Designing a nanobody against an Oikopleura dioica HMG box protein

The target is an HMG box domain-containing protein from Oikopleura dioica: MGRAKKDPNAPKRPQTAFFLFAADNRADAKKCLPEGSRVSEVAKKLGVMWKEVDAKTKEKYQSQAEENKAKYAEEMEAYRNSQAVTANDSE

The starting nanobody, numbered sequentially along its chain: QVQLVESGGGLVQAGGSLRLSCAASGIIFSKLLMAWYRQDPGKQRALVARISTNGFTVYDDSVKGRFTISRDNAKNTVHLQMNSLKPEDTAVYYCNALDLDTLELYWGQGTQVTVSS

Folding the sequences together gives this model.
């Protein structure tokens, strides 16, 4: 019966194409930077790498991100339906 | 107003073919992630096939090699070519669209596919 602000059963935000790319390439980006570089500098390097990635690879990550959005949208629809049982009925 | 209108369903003998069509209106079609789902009585809708904005496809394992999803952005349509149909393919098939900017889902009215043995 918990109506916590952050419901642990709520669907998680879908990962973006850049996020998926960054996860695969974070180690390589770190190798291009001085030891101990801050998270923000690693993120900047990943941004440059993403801009330079070939079109086919970019389309692959974009397609995966679209699939993640579809899964999220379906999960959110199901989640909202389950919440309707506990919400105020048409008040 | 967004509308998805399915057509092409019907009764067919096992081994036969059907081509489902879905016409979209009221929305920018080229930005939609398009899919076909099926629904069996008492069950949740299940993905049959999906096609991305750049043409990548995903199929449920049970239909691979038999069904082909395609899209025609010039005509704002998505199709499902259903070959080698089996009685277990009998279901209501729904066209589905995801607006990739708003993450809103849209559903068609559904079209009945019945495969007799």
């Amino acid at each position: 019966m918990g109506r916590a602000k952050k419901d642990p059963n709520a669907p998680k935000r879908p990962q973006t194409a850049f996020f998926l790319f960054a996860a695969d390439n974070r180690a390589d980006a770190k190798k291009c930077l001085p030891e101990g570089s801050r998270v923000s500098e690693v993120a900047k390097k990943l941004g440059v790498m993403w801009k330079e990635v070939d079109a086919k690879t970019k389309e692959k990550y974009q397609s995966q991100a679209e699939e993640n959005k579809a899964k999220y949208a379906e999960e959110m629809e199901a989640y909202r339906n389950s919440q309707a049982v506990t919400a105020n009925d048409s008040e | 107003q967004v509308q998805l209108v399915e057509s092409g369903g019907g009764l067919v003998q096992a081994g036969g073919s059907l081509r489902l069509s879905c016409a979209a209106s009221g929305i920018i079609f080229s930005k939609l992630l398009m899919a076909w789902y099926r629904q069996d009585p008492g069950k949740q809708r299940a993905l049959v096939a999906r096609i991305s904005t750049n043409g990548f496809t995903v199929y449920d394992d049970s239909v691979k090699g038999r069904f082909t999803i395609s899209r025609d952005n010039a005509k704002n349509t998505v199709h499902l070519q259903m070959n080698s149909l089996k009685p277990e393919d009998t279901a209501v098939y729904y066209c589905n669209a995801l607006d990739l900017d708003t993450l809103e889902l849209y559903w068609g009215q559904g079209t009945q596919v019945t495969v007799s043995s």

Every structure and outcome here comes from computation, not from an assay.

What happens with L to N at positions 33 and 105? In the starting design, our first template, L33 rests against target E66 and A70, and L105 against A73, E74 and E77. Predicted affinity decreases. N33 hydrogen-bonds to E66, but N105 only grazes the target helix, suggesting a loss of useful nonpolar packing.

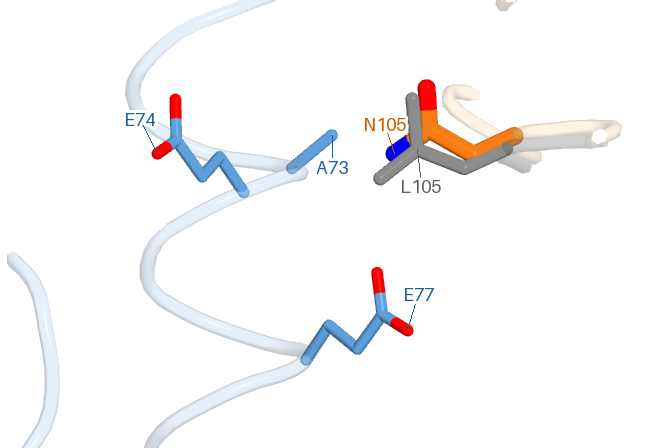
L to N at 105 near target A73, E74 and E77, with old side chains gray, new ones orange and target residues blue. These views use one predicted model apiece and draw its polar contacts as dashes; only those that persist from model to model count as bonds in the text.

How about R to S at position 50, F to I at 56 and L to F at 103? R50 forms salt bridges with target E67 and E74, F56 contacts S63, and L103 lies against K69 and Y72. The calculation strongly disfavors this mutant. It has no reliable binding pose, so the cause is unclear.

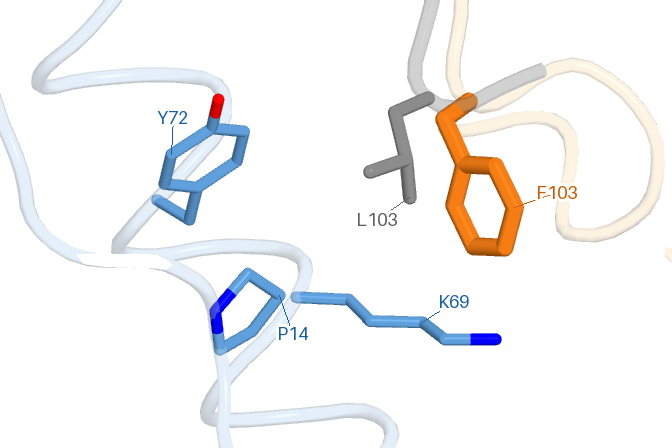
L to F at 103, overlaid on the template's pose, near target P14, K69 and Y72.

What about S to G at position 52 with L to F at 105? S52 brushes target S63 and E66, while L105 covers A73, E74 and E77. This mutant is predicted to bind more tightly and becomes the template. F105 lies on A73 and E74, and binder N54 gains a hydrogen bond to S63. A broad ring plausibly suits the exposed surface around alanine, though the glycine may contribute.

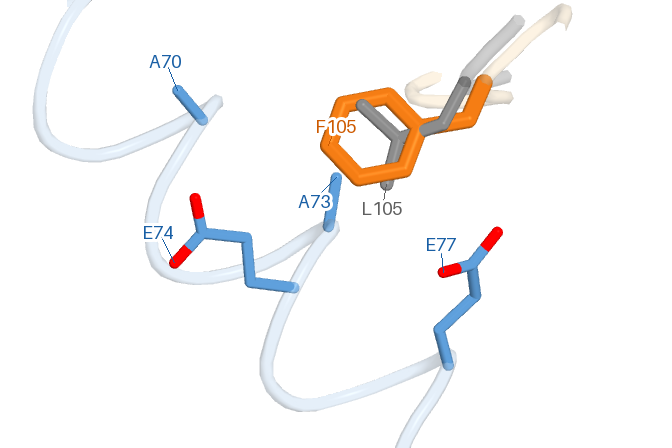
L to F at 105 near target A70, A73, E74 and E77.

How do V to Y at position 58 and F to N at 105 fare? V58 touches target E67, and F105 sits on A73 and E74. The pair is expected to reduce affinity. Y58 finds no lasting contact, N105 hardly reaches A73, and binder W107 loses its hydrogen bond to E77. A small polar side chain again seems a poor cover for this patch.

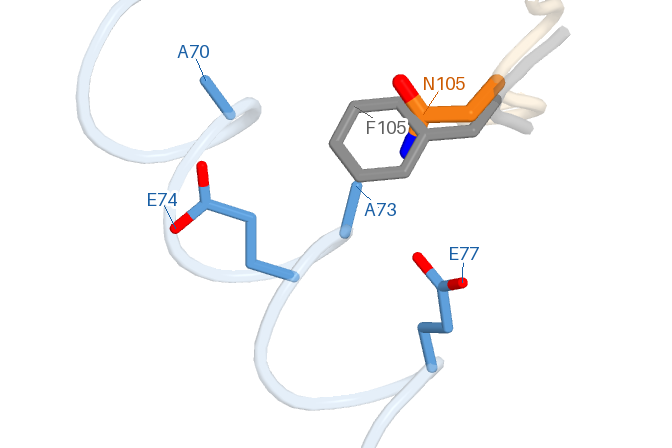
F to N at 105 near target A70, A73, E74 and E77.

What follows from L to S at position 33, T to I at 53 and L to V at 103? L33 contacts target E66 and A70, T53 hydrogen-bonds to E66, and L103 touches P14, K69 and Y72. Predicted affinity increases, and all three substitutions enter the template. S33 hydrogen-bonds to E66, perhaps replacing the threonine hydroxyl, while I53 keeps the backbone bond. V103 still meets K69 and Y72. Binder R50 loses its salt bridges, so they appear dispensable.

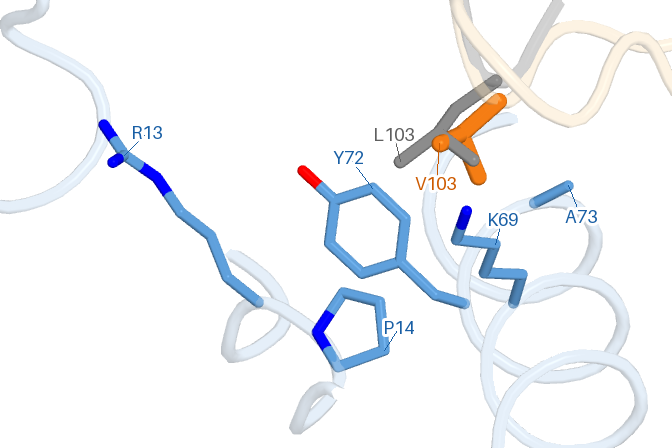
L to V at 103 near target P14, K69 and Y72.

What do R to W at position 50 and V to Y at 103 do? R50 now rests on target A70, and V103 on K69 and Y72. The mutant is predicted to bind far more weakly. No dependable pose emerges, and either large ring might crowd the interface.

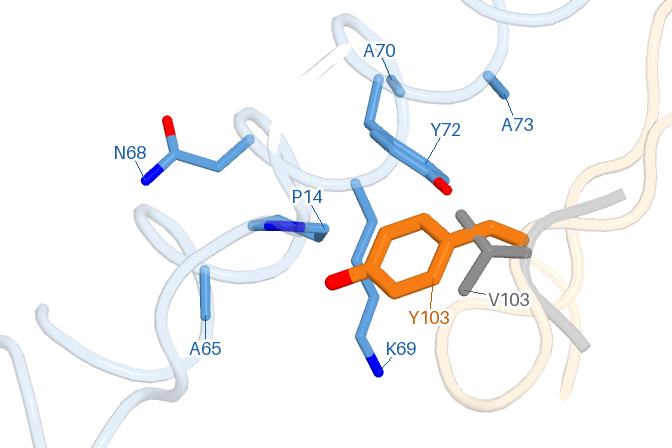
V to Y at 103, overlaid on the template's pose, near target K69, Y72 and A73.

And R to N at position 50, F to L at 56 and F to V at 105? R50 touches target A70, F56 spans S63, E66 and E67, and F105 covers A73, E74 and E77. Predicted affinity falls sharply. The model cannot place this mutant with confidence, possibly because all three side chains offer less packing surface.

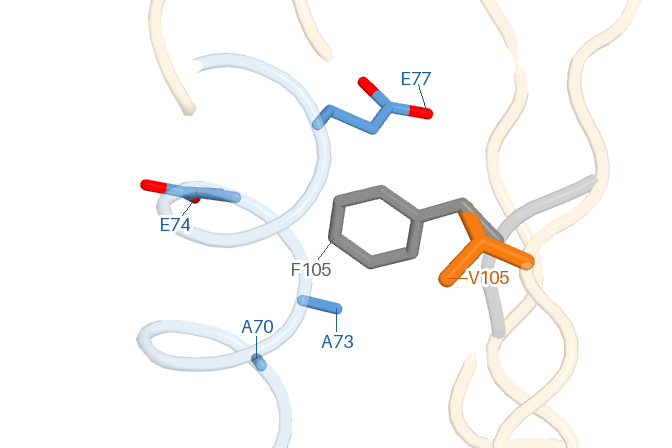
F to V at 105, overlaid on the template's pose, near target A70, A73, E74 and E77.

What comes of G to S at position 52, N to Y at 54, T to A at 57 and T to I at 102? G52 skims target E66, N54 hydrogen-bonds to S63, and neither threonine has a steady contact. The calculation favors this mutant, making it the template. The restored S52 bonds to S63, Y54 lies against E59 and Q62 and bonds to Q62, and binder F56 now reaches E59 and K60. A57 and I102 make no steady contact, so the gain probably comes from CDR2 covering more of the helix.

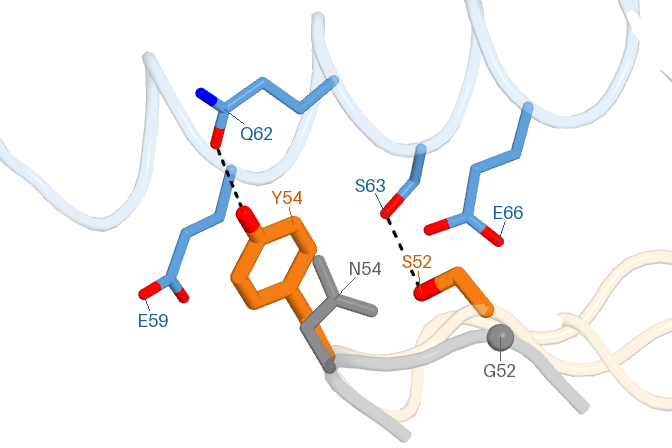
N to Y at 54 and G to S at 52 near target E59, Q62, S63 and E66.

How about S to R at position 52, Y to D at 54 and F to P at 56? S52 bonds to target S63, Y54 contacts E59 and Q62, and F56 covers E59, K60 and S63. These are expected to reduce affinity greatly. R52 touches S63 and E66 without the hydrogen bond, D54 only grazes the like-charged E59, and P56 loses contact. Removing both rings is a likely cause.

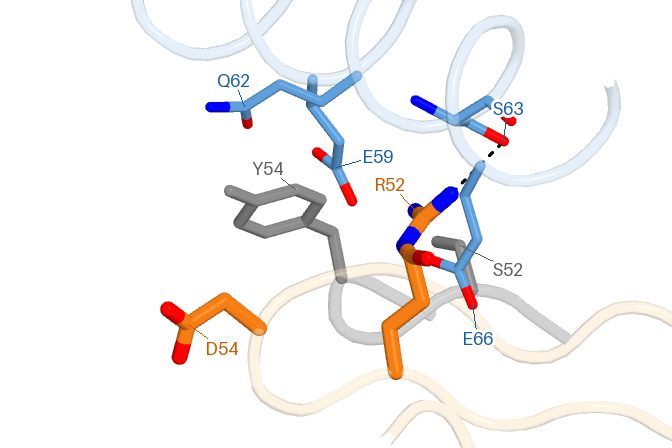
S to R at 52 and Y to D at 54 near target E59, Q62, S63 and E66.

What about I to D at position 28 and D to S at 101? Neither residue steadily touches the target. Predicted affinity is essentially unchanged, and the template stays. The replacements make no steady contact either, which probably explains it.

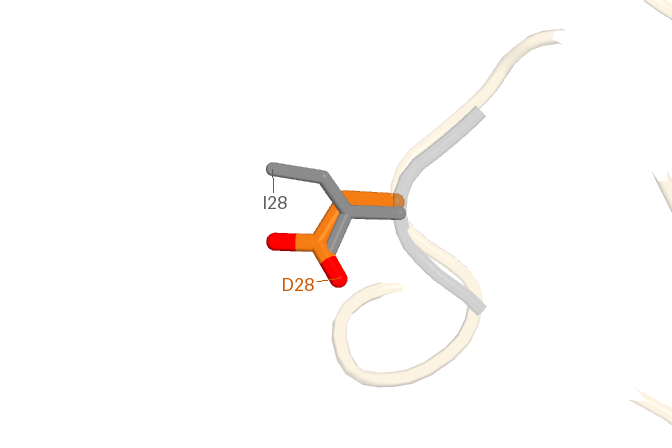
I to D at 28, with no target residue close enough to draw.

What happens with S to Q at position 52, V to I at 58 and F to L at 105? S52 bonds to target S63, V58 touches E67, and F105 spans A70, A73, E74 and E77. The mutant is predicted to bind much more weakly. Q52 still bonds to S63 and I58 keeps E67, but L105 covers only A73 and E74, and binder Y54 loses E59 and its bond to Q62. The longer glutamine may displace the loop.

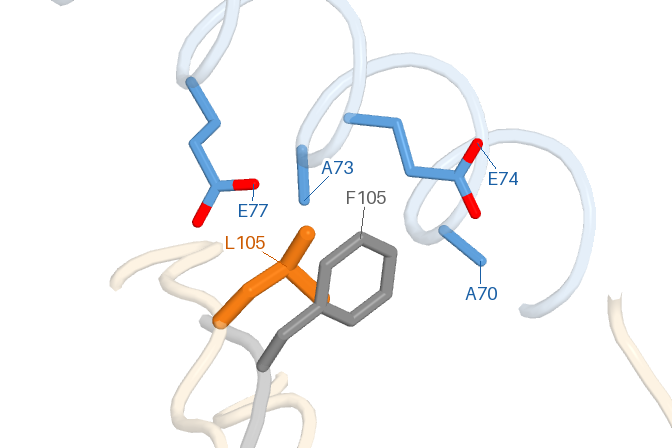
F to L at 105 near target A70, A73, E74 and E77.

How do L to S at position 32, Y to N at 54, F to N at 56 and V to L at 103 fare? L32 has no steady contact, the rings cover the target from E59 to S63, and V103 meets K69 and Y72. Predicted affinity drops steeply. The asparagines bond to Q62 and S63, and L103 adds P14, but binder S33 and S52 lose their hydrogen bonds. Polar contacts seem unable to replace the aromatic packing.

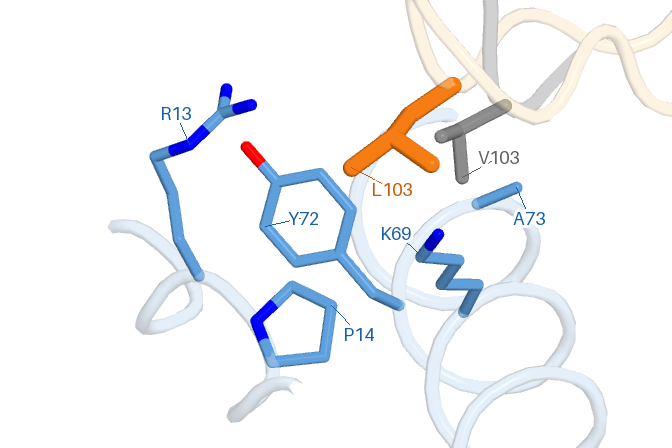
V to L at 103 near target P14, K69 and Y72.

And Y to T at position 54, F to K at 56, L to N at 100 and V to L at 103? Y54 and F56 share target E59, L100 rests on E66 with a backbone bond to K69, and V103 touches K69 and Y72. The calculation heavily disfavors the set. K56 forms a salt bridge with E59 and L103 reaches P14, but T54 loses contact, N100 nearly does, and both binder serines, 33 and 52, lose their bonds. The charge pair apparently cannot compensate.

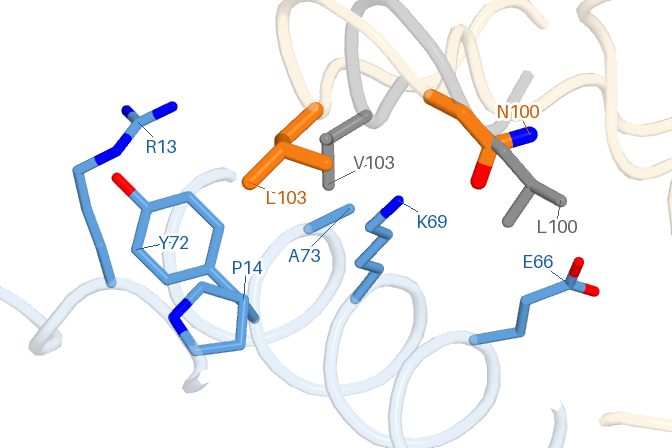
V to L at 103 and L to N at 100 near target P14, E66, K69 and Y72.

What do Y to R at position 54, F to S at 56 and L to V at 100 do? Y54 contacts target E59 and Q62, F56 covers E59, K60 and S63, and L100 meets E66 and K69. A large decrease in affinity is predicted. R54 forms a salt bridge with E66 and V100 preserves leucine's contacts, but S56 scarcely reaches S63, and binder S52 and V58 lose their partners. Lost CDR2 packing again looks responsible.

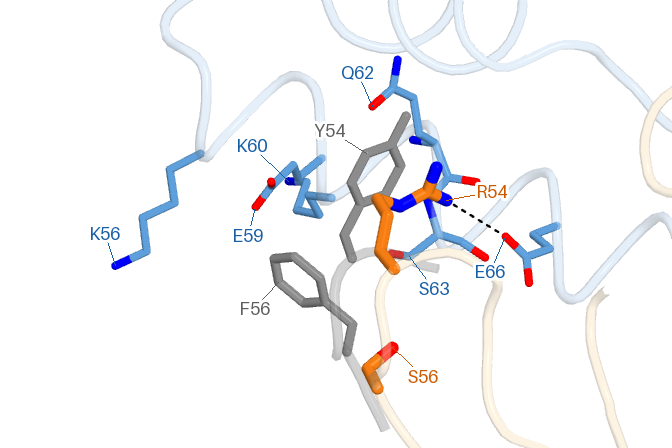
Y to R at 54 and F to S at 56 near target E59, K60, Q62, S63 and E66.

What about R to D at position 50, S to H at 52 and L to A at 100? These residues touch target A70, S63, and E66 with K69, respectively. The mutant is expected to bind far more weakly. Its pose is uncertain, though aspartate near target E67 could be repelled.

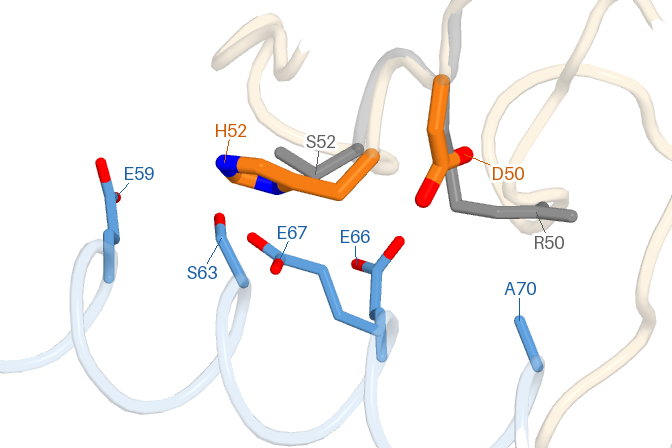
S to H at 52 and R to D at 50, overlaid on the template's pose, near target S63, E66, E67 and A70.

How about R to F at position 50, L to E at 98 and L to I at 100? R50 and L98 share target A70, L98 also meets K69, and L100 contacts E66 and K69. Predicted affinity decreases greatly. There is no trustworthy pose to inspect, but burying glutamate against A70 could be costly.

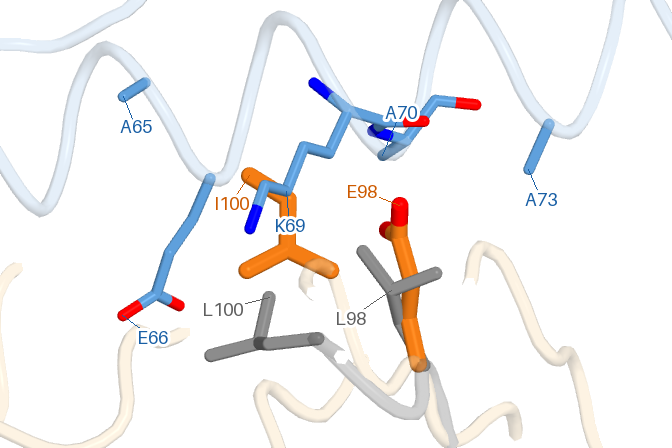
L to E at 98 and L to I at 100, overlaid on the template's pose, near target E66, K69 and A70.

What follows from S to I at position 33, Y to N at 54, F to N at 56 and V to I at 103? S33 bonds to target E66, the rings cover E59 to S63, and V103 meets K69 and Y72. The mutant is strongly disfavored by the calculation. No convincing pose forms, perhaps because both rings and the serine hydroxyl are gone.

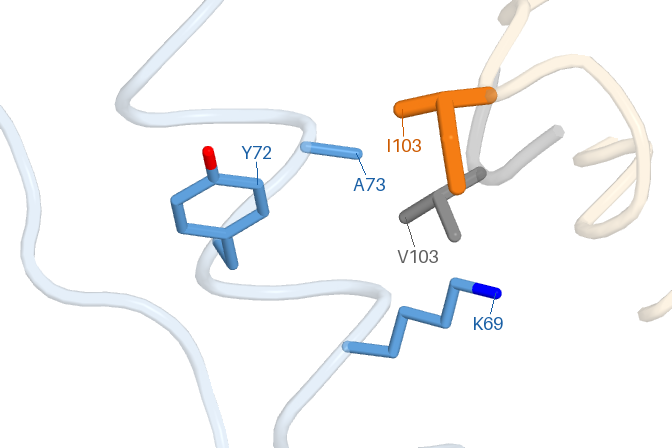
V to I at 103 near target K69, Y72 and A73.

What happens with Y to L at position 54 and L to Y at 98? Y54 bonds to target Q62 and touches E59, while L98 rests on K69 and A70. Binding is predicted to be much weaker. The pose is unresolved, but leucine cannot make the side-chain bond to Q62, and tyrosine may be too bulky at 98.

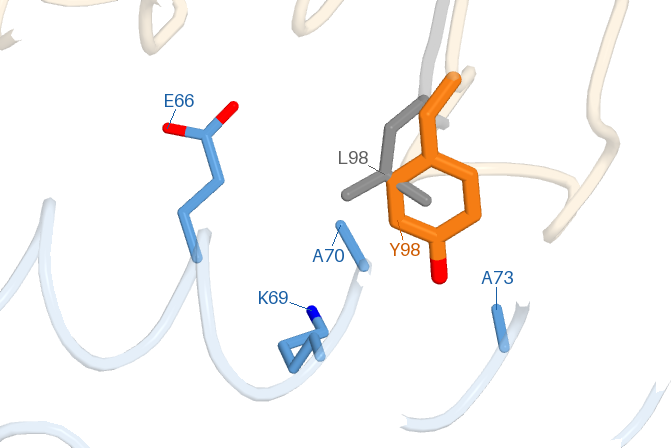
L to Y at 98 near target E66, K69, A70 and A73.

And S to F at position 33, F to N at 56, L to R at 100 and F to M at 105? S33 and L100 engage target E66, F56 covers E59, K60 and S63, and F105 spans A70 to E77. These are expected to reduce affinity severely. Without a reliable pose, no single cause stands out.

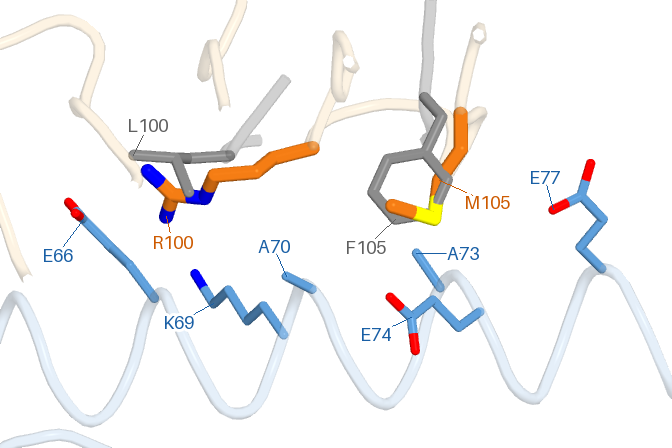
F to M at 105 and L to R at 100 near target E66, K69, A73 and E74.

The best design is therefore the template that introduced Y54. It is predicted to bind far more tightly than the start, with moderate confidence in the modelled interface.

Its sequence is: QVQLVESGGGLVQAGGSLRLSCAASGIIFSKLSMAWYRQDPGKQRALVARISIYGFAVYDDSVKGRFTISRDNAKNTVHLQMNSLKPEDTAVYYCNALDLDIVEFYWGQGTQVTVSS

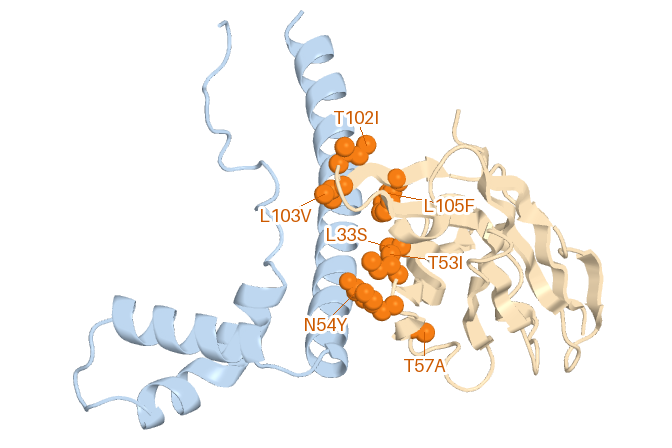
The final complex, with the target pale blue, the binder pale orange and side chains that differ from the start as orange spheres.

The predictions favor a binder that covers the target's helical face from E59 to R80 with aromatic and nonpolar side chains. They prefer rings at binder positions 54 and 56, over target E59 to S63, and phenylalanine at 105, over A70 to E77. Between them, L98, L100 and V103 supply aliphatic packing around target K69. Small hydroxyl side chains at 33 and 52 suit target E66 and S63, while binder Y37, E104 and W107 make polar contacts with E74, R80 and E77.

The calculations argue against trading the rings for polar or charged residues, even when a salt bridge results, and against enlarging positions 33 and 52. They also favor keeping R50, since every mutant that replaces it lacks a reliable pose. All substitutions were tested in groups, so these preferences for individual positions remain inferences.